# Recognition of E. coli YbdF by an antibody Fv

The target was YbdF, an uncharacterized protein from Escherichia coli O157:H7. The site engaged by the antibody consisted mainly of two loops bearing aromatic residues, together with neighbouring strands and a short glycine turn.

Target sequence: MDKQSLHETAKRLALELPFVELCWPFGPEFDVFKIGGKIFMLSSELRGVPFINLKSDPQKSLLNQQIYPSIKPGYHMNKKHWISVYPGEEISEALLRDLINDSWNLVVDGLAKRDQKRVRPG

Starting Fv: VH: QVQLQESGPGLVKPSQTLSLTCSFSGFSLSLLVIIIGWIRQPSGKGLEWLAHINSDGSANYNPSLKSRLTISKDTSKNQVSLKITSVTAADTAVYFCARWDFENPPLYSWGQGTLVTVSS VL: DIQMTQSTSSLSASVGDRVTITCRASQSINKNLNWYQQKPGKAVKLLIYWADNLKSGVPSRFSGSGSGTDYTLTISSLQQEDFATYFCQQYNDSPYTFGQGTKLEIK

A model of the two together, with the target as the first chain:
Amino acid sequence: MDKQSLHETAKRLALELPFVELCWPFGPEFDVFKIGGKIFMLSSELRGVPFINLKSDPQKSLLNQQIYPSIKPGYHMNKKHWISVYPGEEISEALLRDLINDSWNLVVDGLAKRDQKRVRPG
Amino acid sequence: QVQLQESGPGLVKPSQTLSLTCSFSGFSLSLLVIIIGWIRQPSGKGLEWLAHINSDGSANYNPSLKSRLTISKDTSKNQVSLKITSVTAADTAVYFCARWDFENPPLYSWGQGTLVTVSS
Amino acid sequence: DIQMTQSTSSLSASVGDRVTITCRASQSINKNLNWYQQKPGKAVKLLIYWADNLKSGVPSRFSGSGSGTDYTLTISSLQQEDFATYFCQQYNDSPYTFGQGTKLEIK
């Protein structure tokens, strides 16, 4: 995944998920993707390098950081529960989709049961 | 618990620069993960968001006041400062700082406020 | 800028009453709305975020509802300590903007 396509690919993949809202509560430089009023993805740049933040299971987070050099502890976020994904050849669209879907599901799992049913249509 | 404390000059003369400081206690390294903003309220009037500074040091300003505002942080002092240049009587207000992060809603937790009067 | 309107500036009520305060946005804000309580000489207190989520430590008699442009704050059984001014605020877009406030007074 190169520098020019990380944000566009992540945005497309996130918006394919049910009931995702895109907003800018922290300013125009931060695209914020919410489900049920809670953030599951944020995209921005660090010194001109694009990144995306995603919620992750702590054990999976540690494993992915060991396997993938472009996955690091969450910038701006709780580093136990969040990762940052940077551009890198090892970051495939399939991996990015899995990470984004995992983040969306982790956030939905933390919502009240009525809200979980609302966003997971059967 | 994190406590926010505003401090300011109390009285400022017209055309001068108003300087405000938001100090906090209960943490020193967590500034990397928090956002600090400023809101003001003229007596008997509504609230107006002025600016905030993100954990990476980037700043966002109310467009109506942007040319007169500067927000900055000093992590060594656990402080965030706001400057307002060329003040007039219209800048007389109670000034509040507030904190949040990317996981909590904006303007999540507020200080007590500090009154600033612009008068000759 | 998104304009926030609280059409009622002052409301009189008695302890035990059910009170409803309204707020309208000039465009859809997708529930990106906070409700605040302000008492003289005290810090501004967040009550409700994302239109209907109760902040931890806030009494359950407070509730929020709404979507799109129309939002309400409800106090189900008014208590003595609830006499205050209430503000709505949107955070869908910068700049953040506030309603003018609704002062809740003892009848």
């Amino acid at each position: 995944m190169d520098k020019q396509s990380l944000h566009e690919t992540a945005k497309r993949l996130a918006l394919e998920l049910p009931f995702v809202e895109l907003c800018w509560p922290f300013g125009p430089e931060f695209d914020v993707f919410k489900i049920g009023g809670k953030i599951f993805m944020l995209s921005s740049e660090l010194r001109g390098v694009p990144f995306i933040n995603l919620k992750s299971d702590p054990q999976k987070s540690l494993l992915n950081q060991q396997i993938y050099p472009s996955i690091k502890p969450g910038y701006h976020m709780n580093k136990k529960h969040w990762i940052s994904v940077y551009p890198g050849e090892e970051i495939s669209e399939a991996l990015l989709r899995d990470l984004i879907n995992d983040s969306w599901n982790l956030v939905v799992d933390g919502l009240a049961k009525r809200d979980q049913k609302r966003v997971r249509p059967g | 618990q994190v406590q926010l404390q505003e401090s300011g000059p109390g009285l400022v003369k017209p055309s001068q620069t108003l300087s405000l400081t938001c100090s906090f206690s209960g943490f020193s390294l967590s500034l990397l993960v928090i956002i600090i903003g400023w809101i003001r309220q003229p007596s008997g009037k509504g609230l107006e968001w002025l600016a905030h500074i993100n954990s990476d040091g980037s700043a966002n300003y109310n467009p109506s006041l942007k040319s007169r505002l500067t927000i900055s942080k000093d992590t060594s002092k656990n402080q965030v400062s706001l400057k307002i240049t060329s003040v007039t009587a219209a800048d007389t207000a109670v000034y509040f700082c507030a904190r949040w992060d990317f996981e909590n809603p904006p303007l999540y937790s507020w200080g007590q406020g500090t009154l600033v009067t612009v008068s000759s | 800028d998104i304009q926030m309107t609280q059409s009622t500036s002052s409301l009189s009520a008695s302890v035990g009453d059910r009170v409803t305060i309204t707020c309208r946005a000039s465009q859809s804000i997708n529930k990106n709305l906070n409700w605040y309580q302000q008492k003289p000489g005290k810090a501004v207190k967040l009550l409700i975020y994302w239109a209907d989520n109760l902040k931890s430590g806030v009494p359950s008699r407070f509730s929020g509802s709404g979507s799109g442009t129309d939002y309400t704050l409800t106090i189900s059984s008014l208590q003595q300590e609830d006499f205050a001014t209430y503000f709505c605020q949107q955070y869908n877009d910068s700049p953040y903007t506030f309603g003018q406030g609704t002062k809740l007074e003892i009848k």

Antibody residues carry the prefix H: (heavy chain) or L: (light chain), and residues without a prefix belong to the target. Numbering runs sequentially along each chain and follows no antibody scheme. Every structure and every verdict on binding here came from computation, and none from experiment.

In the starting model, Phe26 of the first loop lay against H:Ile35, H:His52, H:Trp100 and H:Phe102. The second loop presented Tyr75, His76 and Met77 to the heavy chain, while the light chain met Glu21, Pro25, Lys34, Gly36 and Gly37. Each step below was made on the running best and compared with it.

## 1. H:Leu32 to Asn

H:Leu32, in CDR-H1, only grazed His76. Its change to asparagine was predicted to be advantageous, and the variant became the running best.

The backbone of H:Asn32 formed a hydrogen bond with His76. Since such a bond needs no particular side chain, it was at most a partial explanation. A small amide may also have suited this polar edge of the loop better than a hydrocarbon did.

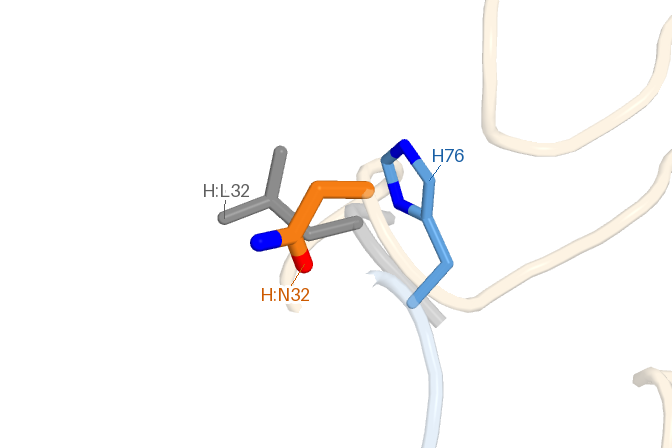
H:Leu32 to Asn beside His76, with the old side chain in gray, the new one in orange and the target in blue. These views use one predicted model apiece and draw its polar contacts as dashes; a bond that most other predictions lack is treated as absent in the text.

## 2. H:Ser55 to Leu

H:Ser55 of CDR-H2, which rested against His76, was replaced by leucine. Predicted affinity was lower, so serine stayed.

Leucine also lay against His76 and added a hydrogen bond to it from its own backbone, while H:Asp56 gained contacts with Tyr75 and His76. These additions did not explain the decline. Possibly the larger, nonpolar side chain was awkward to accommodate among polar neighbours.

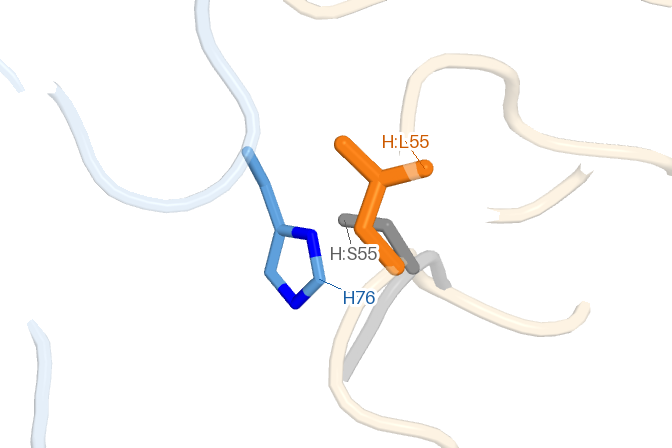
H:Ser55 to Leu, shown with His76.

## 3. H:Val33 to His, H:Ser58 to Asn and H:Phe102 to Ile

This step altered all three heavy-chain CDRs. H:Val33 had touched His76, H:Ser58 had hydrogen-bonded to Glu29, and H:Phe102 had nestled among Phe26, Phe30, Leu42, His76 and Met77. Together the changes gave higher predicted affinity, and all three were carried forward.

H:His33 kept the contact with His76, H:Asn58 only brushed Glu29, and H:Ile102 retained every partner except Leu42. Nearby, H:Asn32 gained a hydrogen bond to the His76 backbone and H:Asp56 gained one to Tyr75, although H:Asn54 and L:Tyr96 lost bonds to the first loop. A better fit to the second loop may have outweighed those losses, but no single change could be credited.

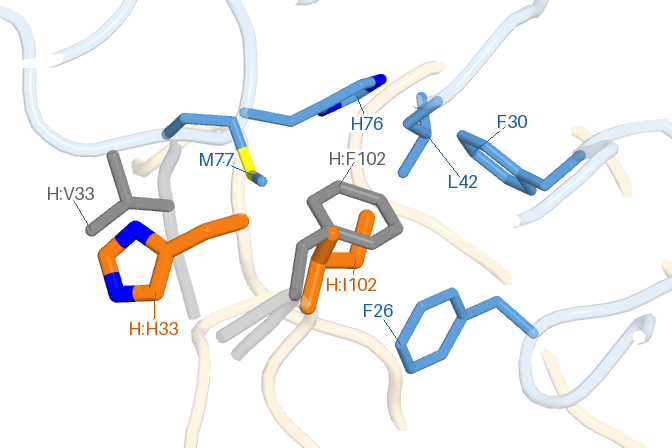
H:Phe102 to Ile and H:Val33 to His, with Phe26, Phe30, Leu42, His76 and Met77.

## 4. H:Ile102 to Ala

In CDR-H3, H:Ile102 contacted Phe26, Phe30, His76 and Met77. Shortening it to alanine was predicted to be severely damaging, and isoleucine was retained.

The variant could not be placed reliably on the target, so its contacts were unknown. A methyl group was probably too small to span the hydrophobic patch between the two loops.

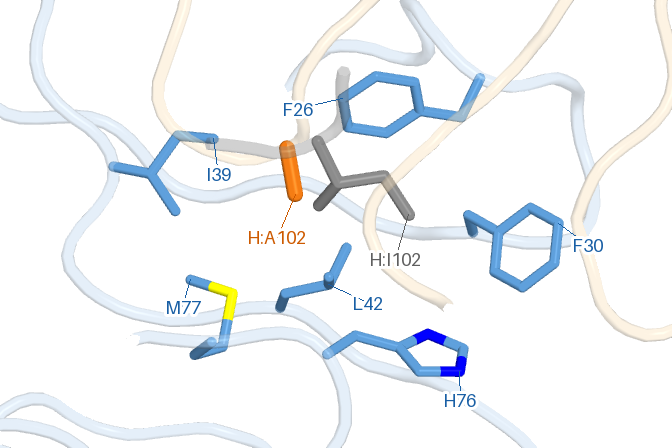
H:Ile102 to Ala, with Phe26, Phe30, Ile39, Leu42, His76 and Met77.

## 5. H:Asn54 to Trp, H:Glu103 to Asp and L:Asn32 to Asp

H:Asn54 in CDR-H2 made only glancing contact with Glu29 and Phe30, and H:Glu103 in CDR-H3 had no consistent partner. L:Asn32 in CDR-L1 touched Cys23 and hydrogen-bonded to Lys34. The three changes were predicted to be tolerated, with affinity about level, and the running best stood.

The antibody shifted on the target. H:Trp54 lay against Phe26, Phe30 and His76, H:Asp103 skimmed Lys38 and Trp82, and H:Asn32 exchanged its His76 bonds for bonds to the backbones of Gly74 and Met77. L:Asp32 formed a salt bridge with Lys34 but also approached the like charge of Glu21. Gains and costs plausibly cancelled.

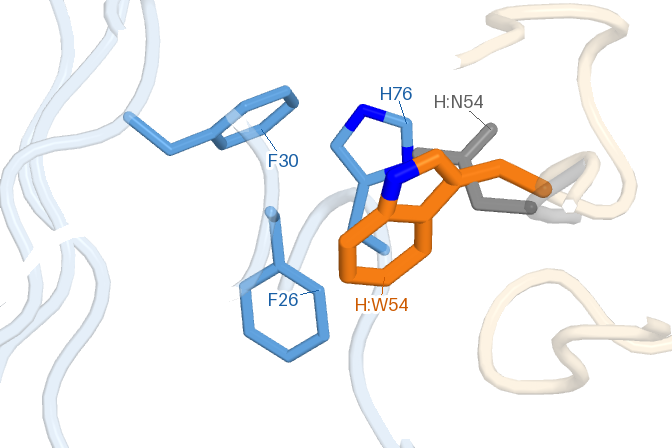
H:Asn54 to Trp near Phe26, Phe30 and His76, with the earlier binder laid onto the new pose.

## 6. H:Asn54 to Trp

H:Asn54, at the fringe of Glu29 and Phe30, was now changed to tryptophan alone. This was predicted to be damaging and was not kept.

The indole met Phe26 and His76, but H:Asn32 again lost its contact with Tyr75 and both hydrogen bonds with His76. The bulky ring seemed to disturb CDR-H1's hold on that loop. By inference, one or both aspartates had offset this cost in step 5.

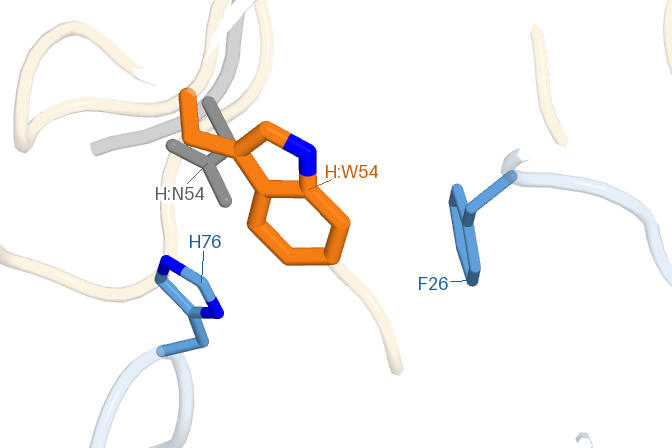
H:Asn54 to Trp near Phe26 and His76, with the earlier binder superimposed on the new pose.

## 7. H:Asn32 to Leu

H:Asn32 leaned on Tyr75 and made two hydrogen bonds with His76, one from its backbone and one from its side chain. With the original leucine restored, predicted affinity was much lower, and asparagine remained.

Leucine preserved the Tyr75 contact and the bond from its own backbone, but its side chain could not bond to the His76 backbone. H:Asp56 also lost its packing against Tyr75. The result pointed to the amide as the valuable feature at this position.

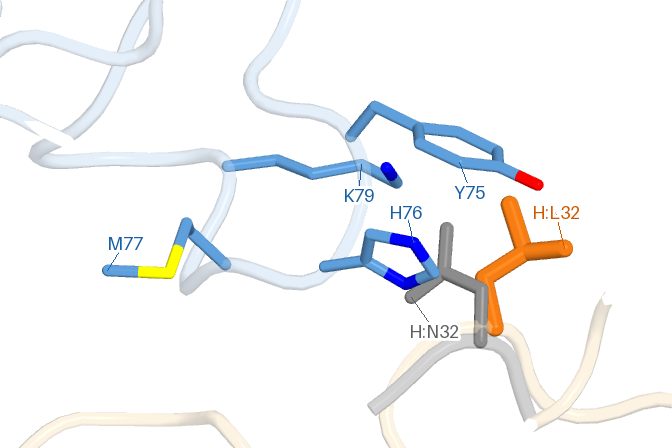
H:Asn32 to Leu, with Tyr75, His76, Met77 and Lys79.

## 8. H:Ile102 to Phe

H:Ile102, seated against Phe26, Phe30, His76 and Met77, was returned to phenylalanine. Predicted affinity was essentially unchanged, and the running best kept isoleucine.

The ring reached Leu42 and gave up Met77, holding the other three contacts. The patch apparently accepted either aliphatic or aromatic bulk. This also suggested that the gain in step 3 owed more to one or both of the other changes.

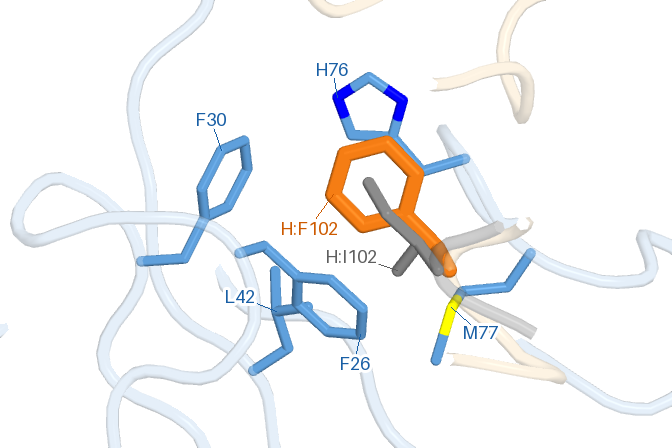
H:Ile102 to Phe among Phe26, Phe30, Leu42, His76 and Met77.

## 9. H:Asn32 to Leu, H:Asn54 to Trp and H:Ile102 to Phe

The preceding three changes were combined. Beforehand, H:Asn32 engaged Tyr75 and His76, H:Asn54 lightly touched Glu29 and Phe30, and H:Ile102 bridged the two loops. The combination was predicted to be damaging and was set aside.

H:Leu32 scarcely reached His76 and Lys79, whereas H:Trp54 and H:Phe102 both contacted Phe26, Phe30 and His76. H:His33 left His76 and bonded to the backbones of Met77 and Asn78. The penalty was smaller than for leucine alone, so the effects were not additive; the new contacts may have given partial compensation.

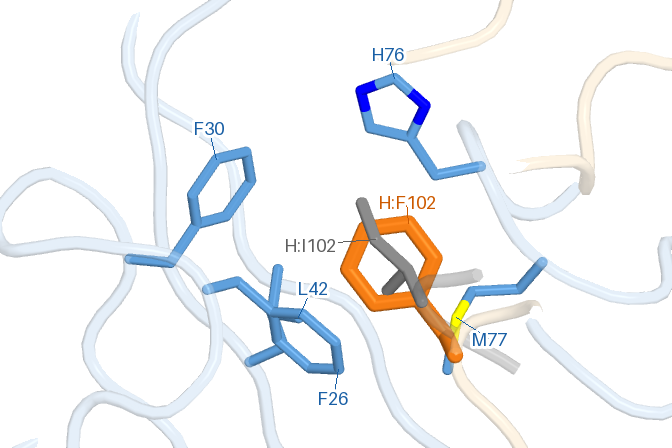
H:Ile102 to Phe within the triple change, with Phe26, Phe30, Leu42, His76 and Met77.

## 10. H:Ile102 to Ser, H:Asn104 to Gln and L:Asn30 to His

H:Ile102 occupied the patch around Phe26, its CDR-H3 neighbour H:Asn104 lay against Lys38 and Ile39, and L:Asn30 in CDR-L1 touched Glu21. Predicted affinity was far lower with the three changes, and none was adopted.

No dependable model of the complex emerged. A small polar serine in the hydrophobic patch was a likely cause, given the result with alanine, but the other two changes could have contributed.

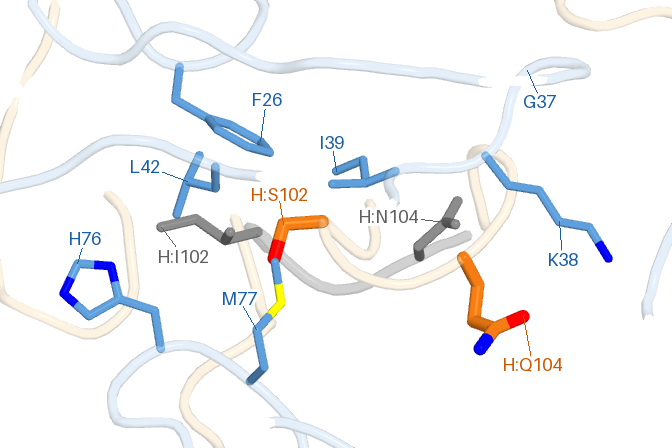
H:Ile102 to Ser and H:Asn104 to Gln, with target residues including Phe26, Lys38, Ile39 and Met77.

## 11. L:Asn92 to Tyr

L:Asn92 in CDR-L3 met Trp24 through a hydrogen bond between their backbones. Tyrosine here was predicted to be slightly advantageous and entered the running best.

The backbone bond survived, and the new residue settled against Cys23 and Trp24. The modest gain probably came from covering more surface while preserving an existing interaction.

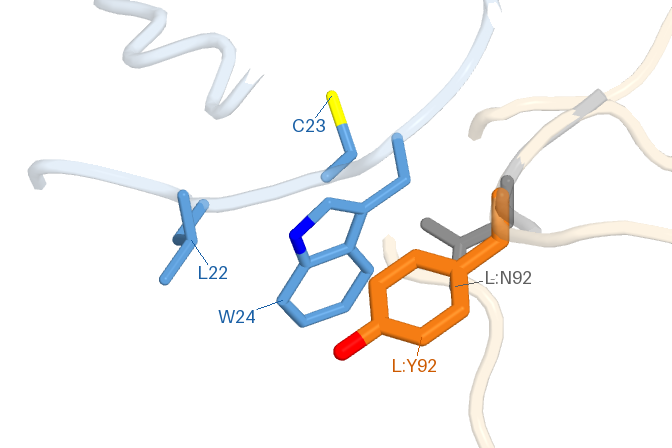
L:Asn92 to Tyr beside Leu22, Cys23 and Trp24.

## 12. H:His33 to Asp

H:His33 in CDR-H1, which rested on His76, was changed to aspartate. The step was predicted to be strongly damaging, so histidine stayed.

Aspartate contacted Met77 instead. H:Asn32 lost its Tyr75 contact and one His76 bond, and H:His52 lost its bond to the Phe26 backbone; a new salt bridge between H:Glu103 and Lys55 did not make up the difference. Because valine and histidine had both lain against His76, a short, charged side chain seemed ill suited to that role.

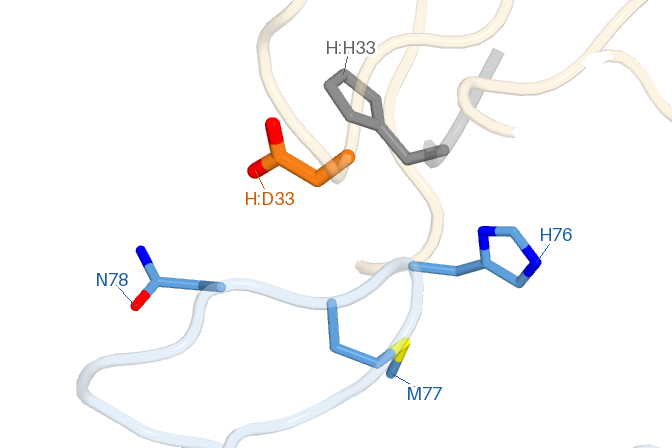
H:His33 to Asp, with His76, Met77 and Asn78.

## 13. H:Asn104 to Thr

Threonine replaced H:Asn104, which had been in contact with Lys38 and Ile39. Predicted affinity was sharply lower, and the change was discarded.

Threonine found no lasting contact with the target, and farther away H:Asn32 and H:Asp56 lost interactions with Tyr75. Branching close to the backbone may have reduced its reach or altered the shape of CDR-H3.

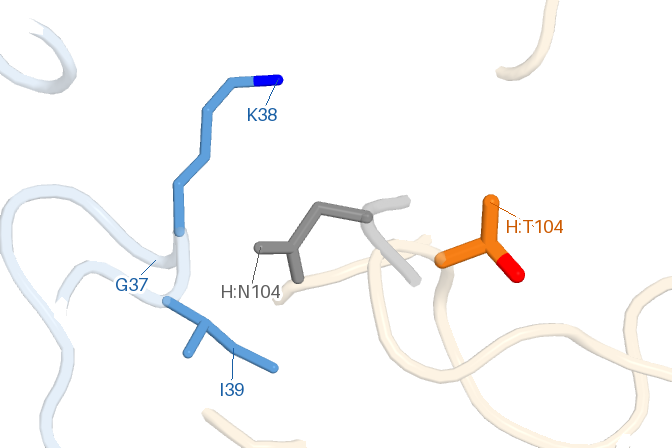
H:Asn104 to Thr near Gly37, Lys38 and Ile39.

## 14. H:Asn32 to Gly

H:Asn32 now lay against both Tyr75 and His76 and still made its two hydrogen bonds. Changing it to glycine was predicted to be damaging, leaving the running best as it was.

Only the bond from its own backbone persisted, and H:Ile102 lost touch with His76 and Met77. Glycine, like leucine, lacks a side-chain amide, which supported the inference that this group helped hold the second loop.

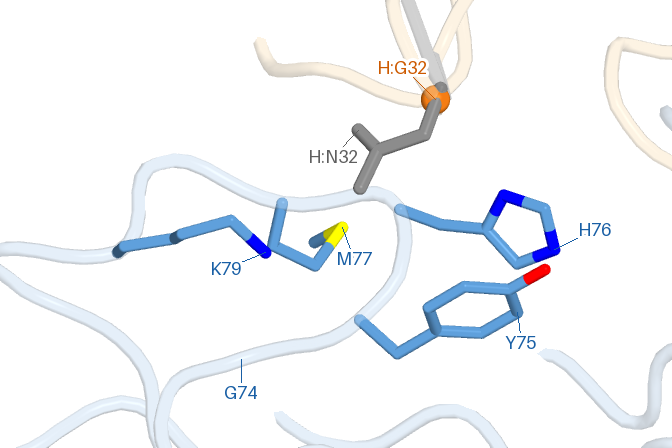
H:Asn32 to Gly, with Gly74, Tyr75, His76, Met77 and Lys79.

## 15. L:Tyr96 to Met

L:Tyr96 in CDR-L3 sat against Pro25 and hydrogen-bonded to the backbones of Trp24 and Gly27. With methionine, predicted affinity was much lower, and tyrosine was kept.

Methionine made neither bond and only grazed Pro25, while H:Asn32 and H:His52 each lost a hydrogen bond. Tyrosine's rigid ring and hydroxyl probably helped position the first loop in a way that a flexible thioether could not.

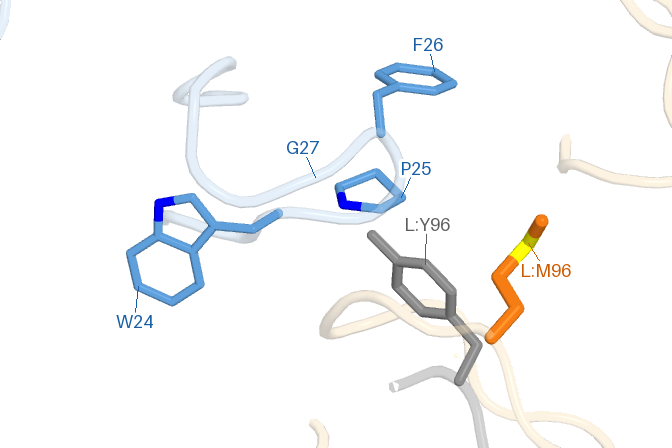
L:Tyr96 to Met, with Trp24, Pro25, Phe26 and Gly27.

## The resulting design

The best design overall arose in step 11, and its predicted affinity was far higher than that of the start. It carried H:Leu32 to Asn, H:Val33 to His, H:Ser58 to Asn, H:Phe102 to Ile and L:Asn92 to Tyr, and its interface was modelled with confidence.

Final Fv: VH: QVQLQESGPGLVKPSQTLSLTCSFSGFSLSLNHIIIGWIRQPSGKGLEWLAHINSDGNANYNPSLKSRLTISKDTSKNQVSLKITSVTAADTAVYFCARWDIENPPLYSWGQGTLVTVSS VL: DIQMTQSTSSLSASVGDRVTITCRASQSINKNLNWYQQKPGKAVKLLIYWADNLKSGVPSRFSGSGSGTDYTLTISSLQQEDFATYFCQQYYDSPYTFGQGTKLEIK

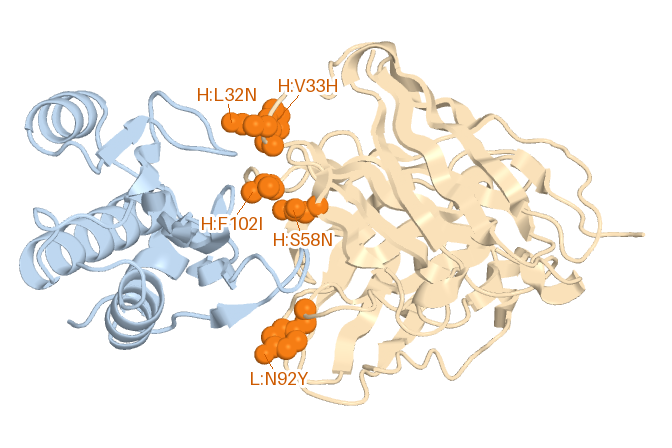
The whole final complex, with the target in pale blue, the binder in pale orange and the side chains that differ from the start as orange spheres.

## What YbdF asked of a binder

The predictions favoured a large hydrophobic residue at H:102, either isoleucine or phenylalanine, against Phe26, Phe30 and His76. Along the second loop, they favoured asparagine at H:32, whose amide could bond to the His76 backbone, and a residue at H:33 that lay against His76, as histidine did.

Along the first loop, the models preferred tyrosine at L:96 for both packing and backbone hydrogen bonds, with a small bonus from tyrosine at L:92. Beside Lys38 and Ile39, they preferred asparagine at H:104. H:Ile35, H:His52, H:Asp56, H:Asn60 and L:Trp50 also lined the interface, but their importance was never tested.

The predictions disfavoured small residues at H:102, leucine or glycine at H:32, aspartate at H:33, threonine at H:104 and methionine at L:96. Extra bulk at H:54 or H:55, introduced alone, lowered predicted affinity despite creating new contacts. On the whole, they favoured added packing that left the existing hydrogen bonds to both loops intact.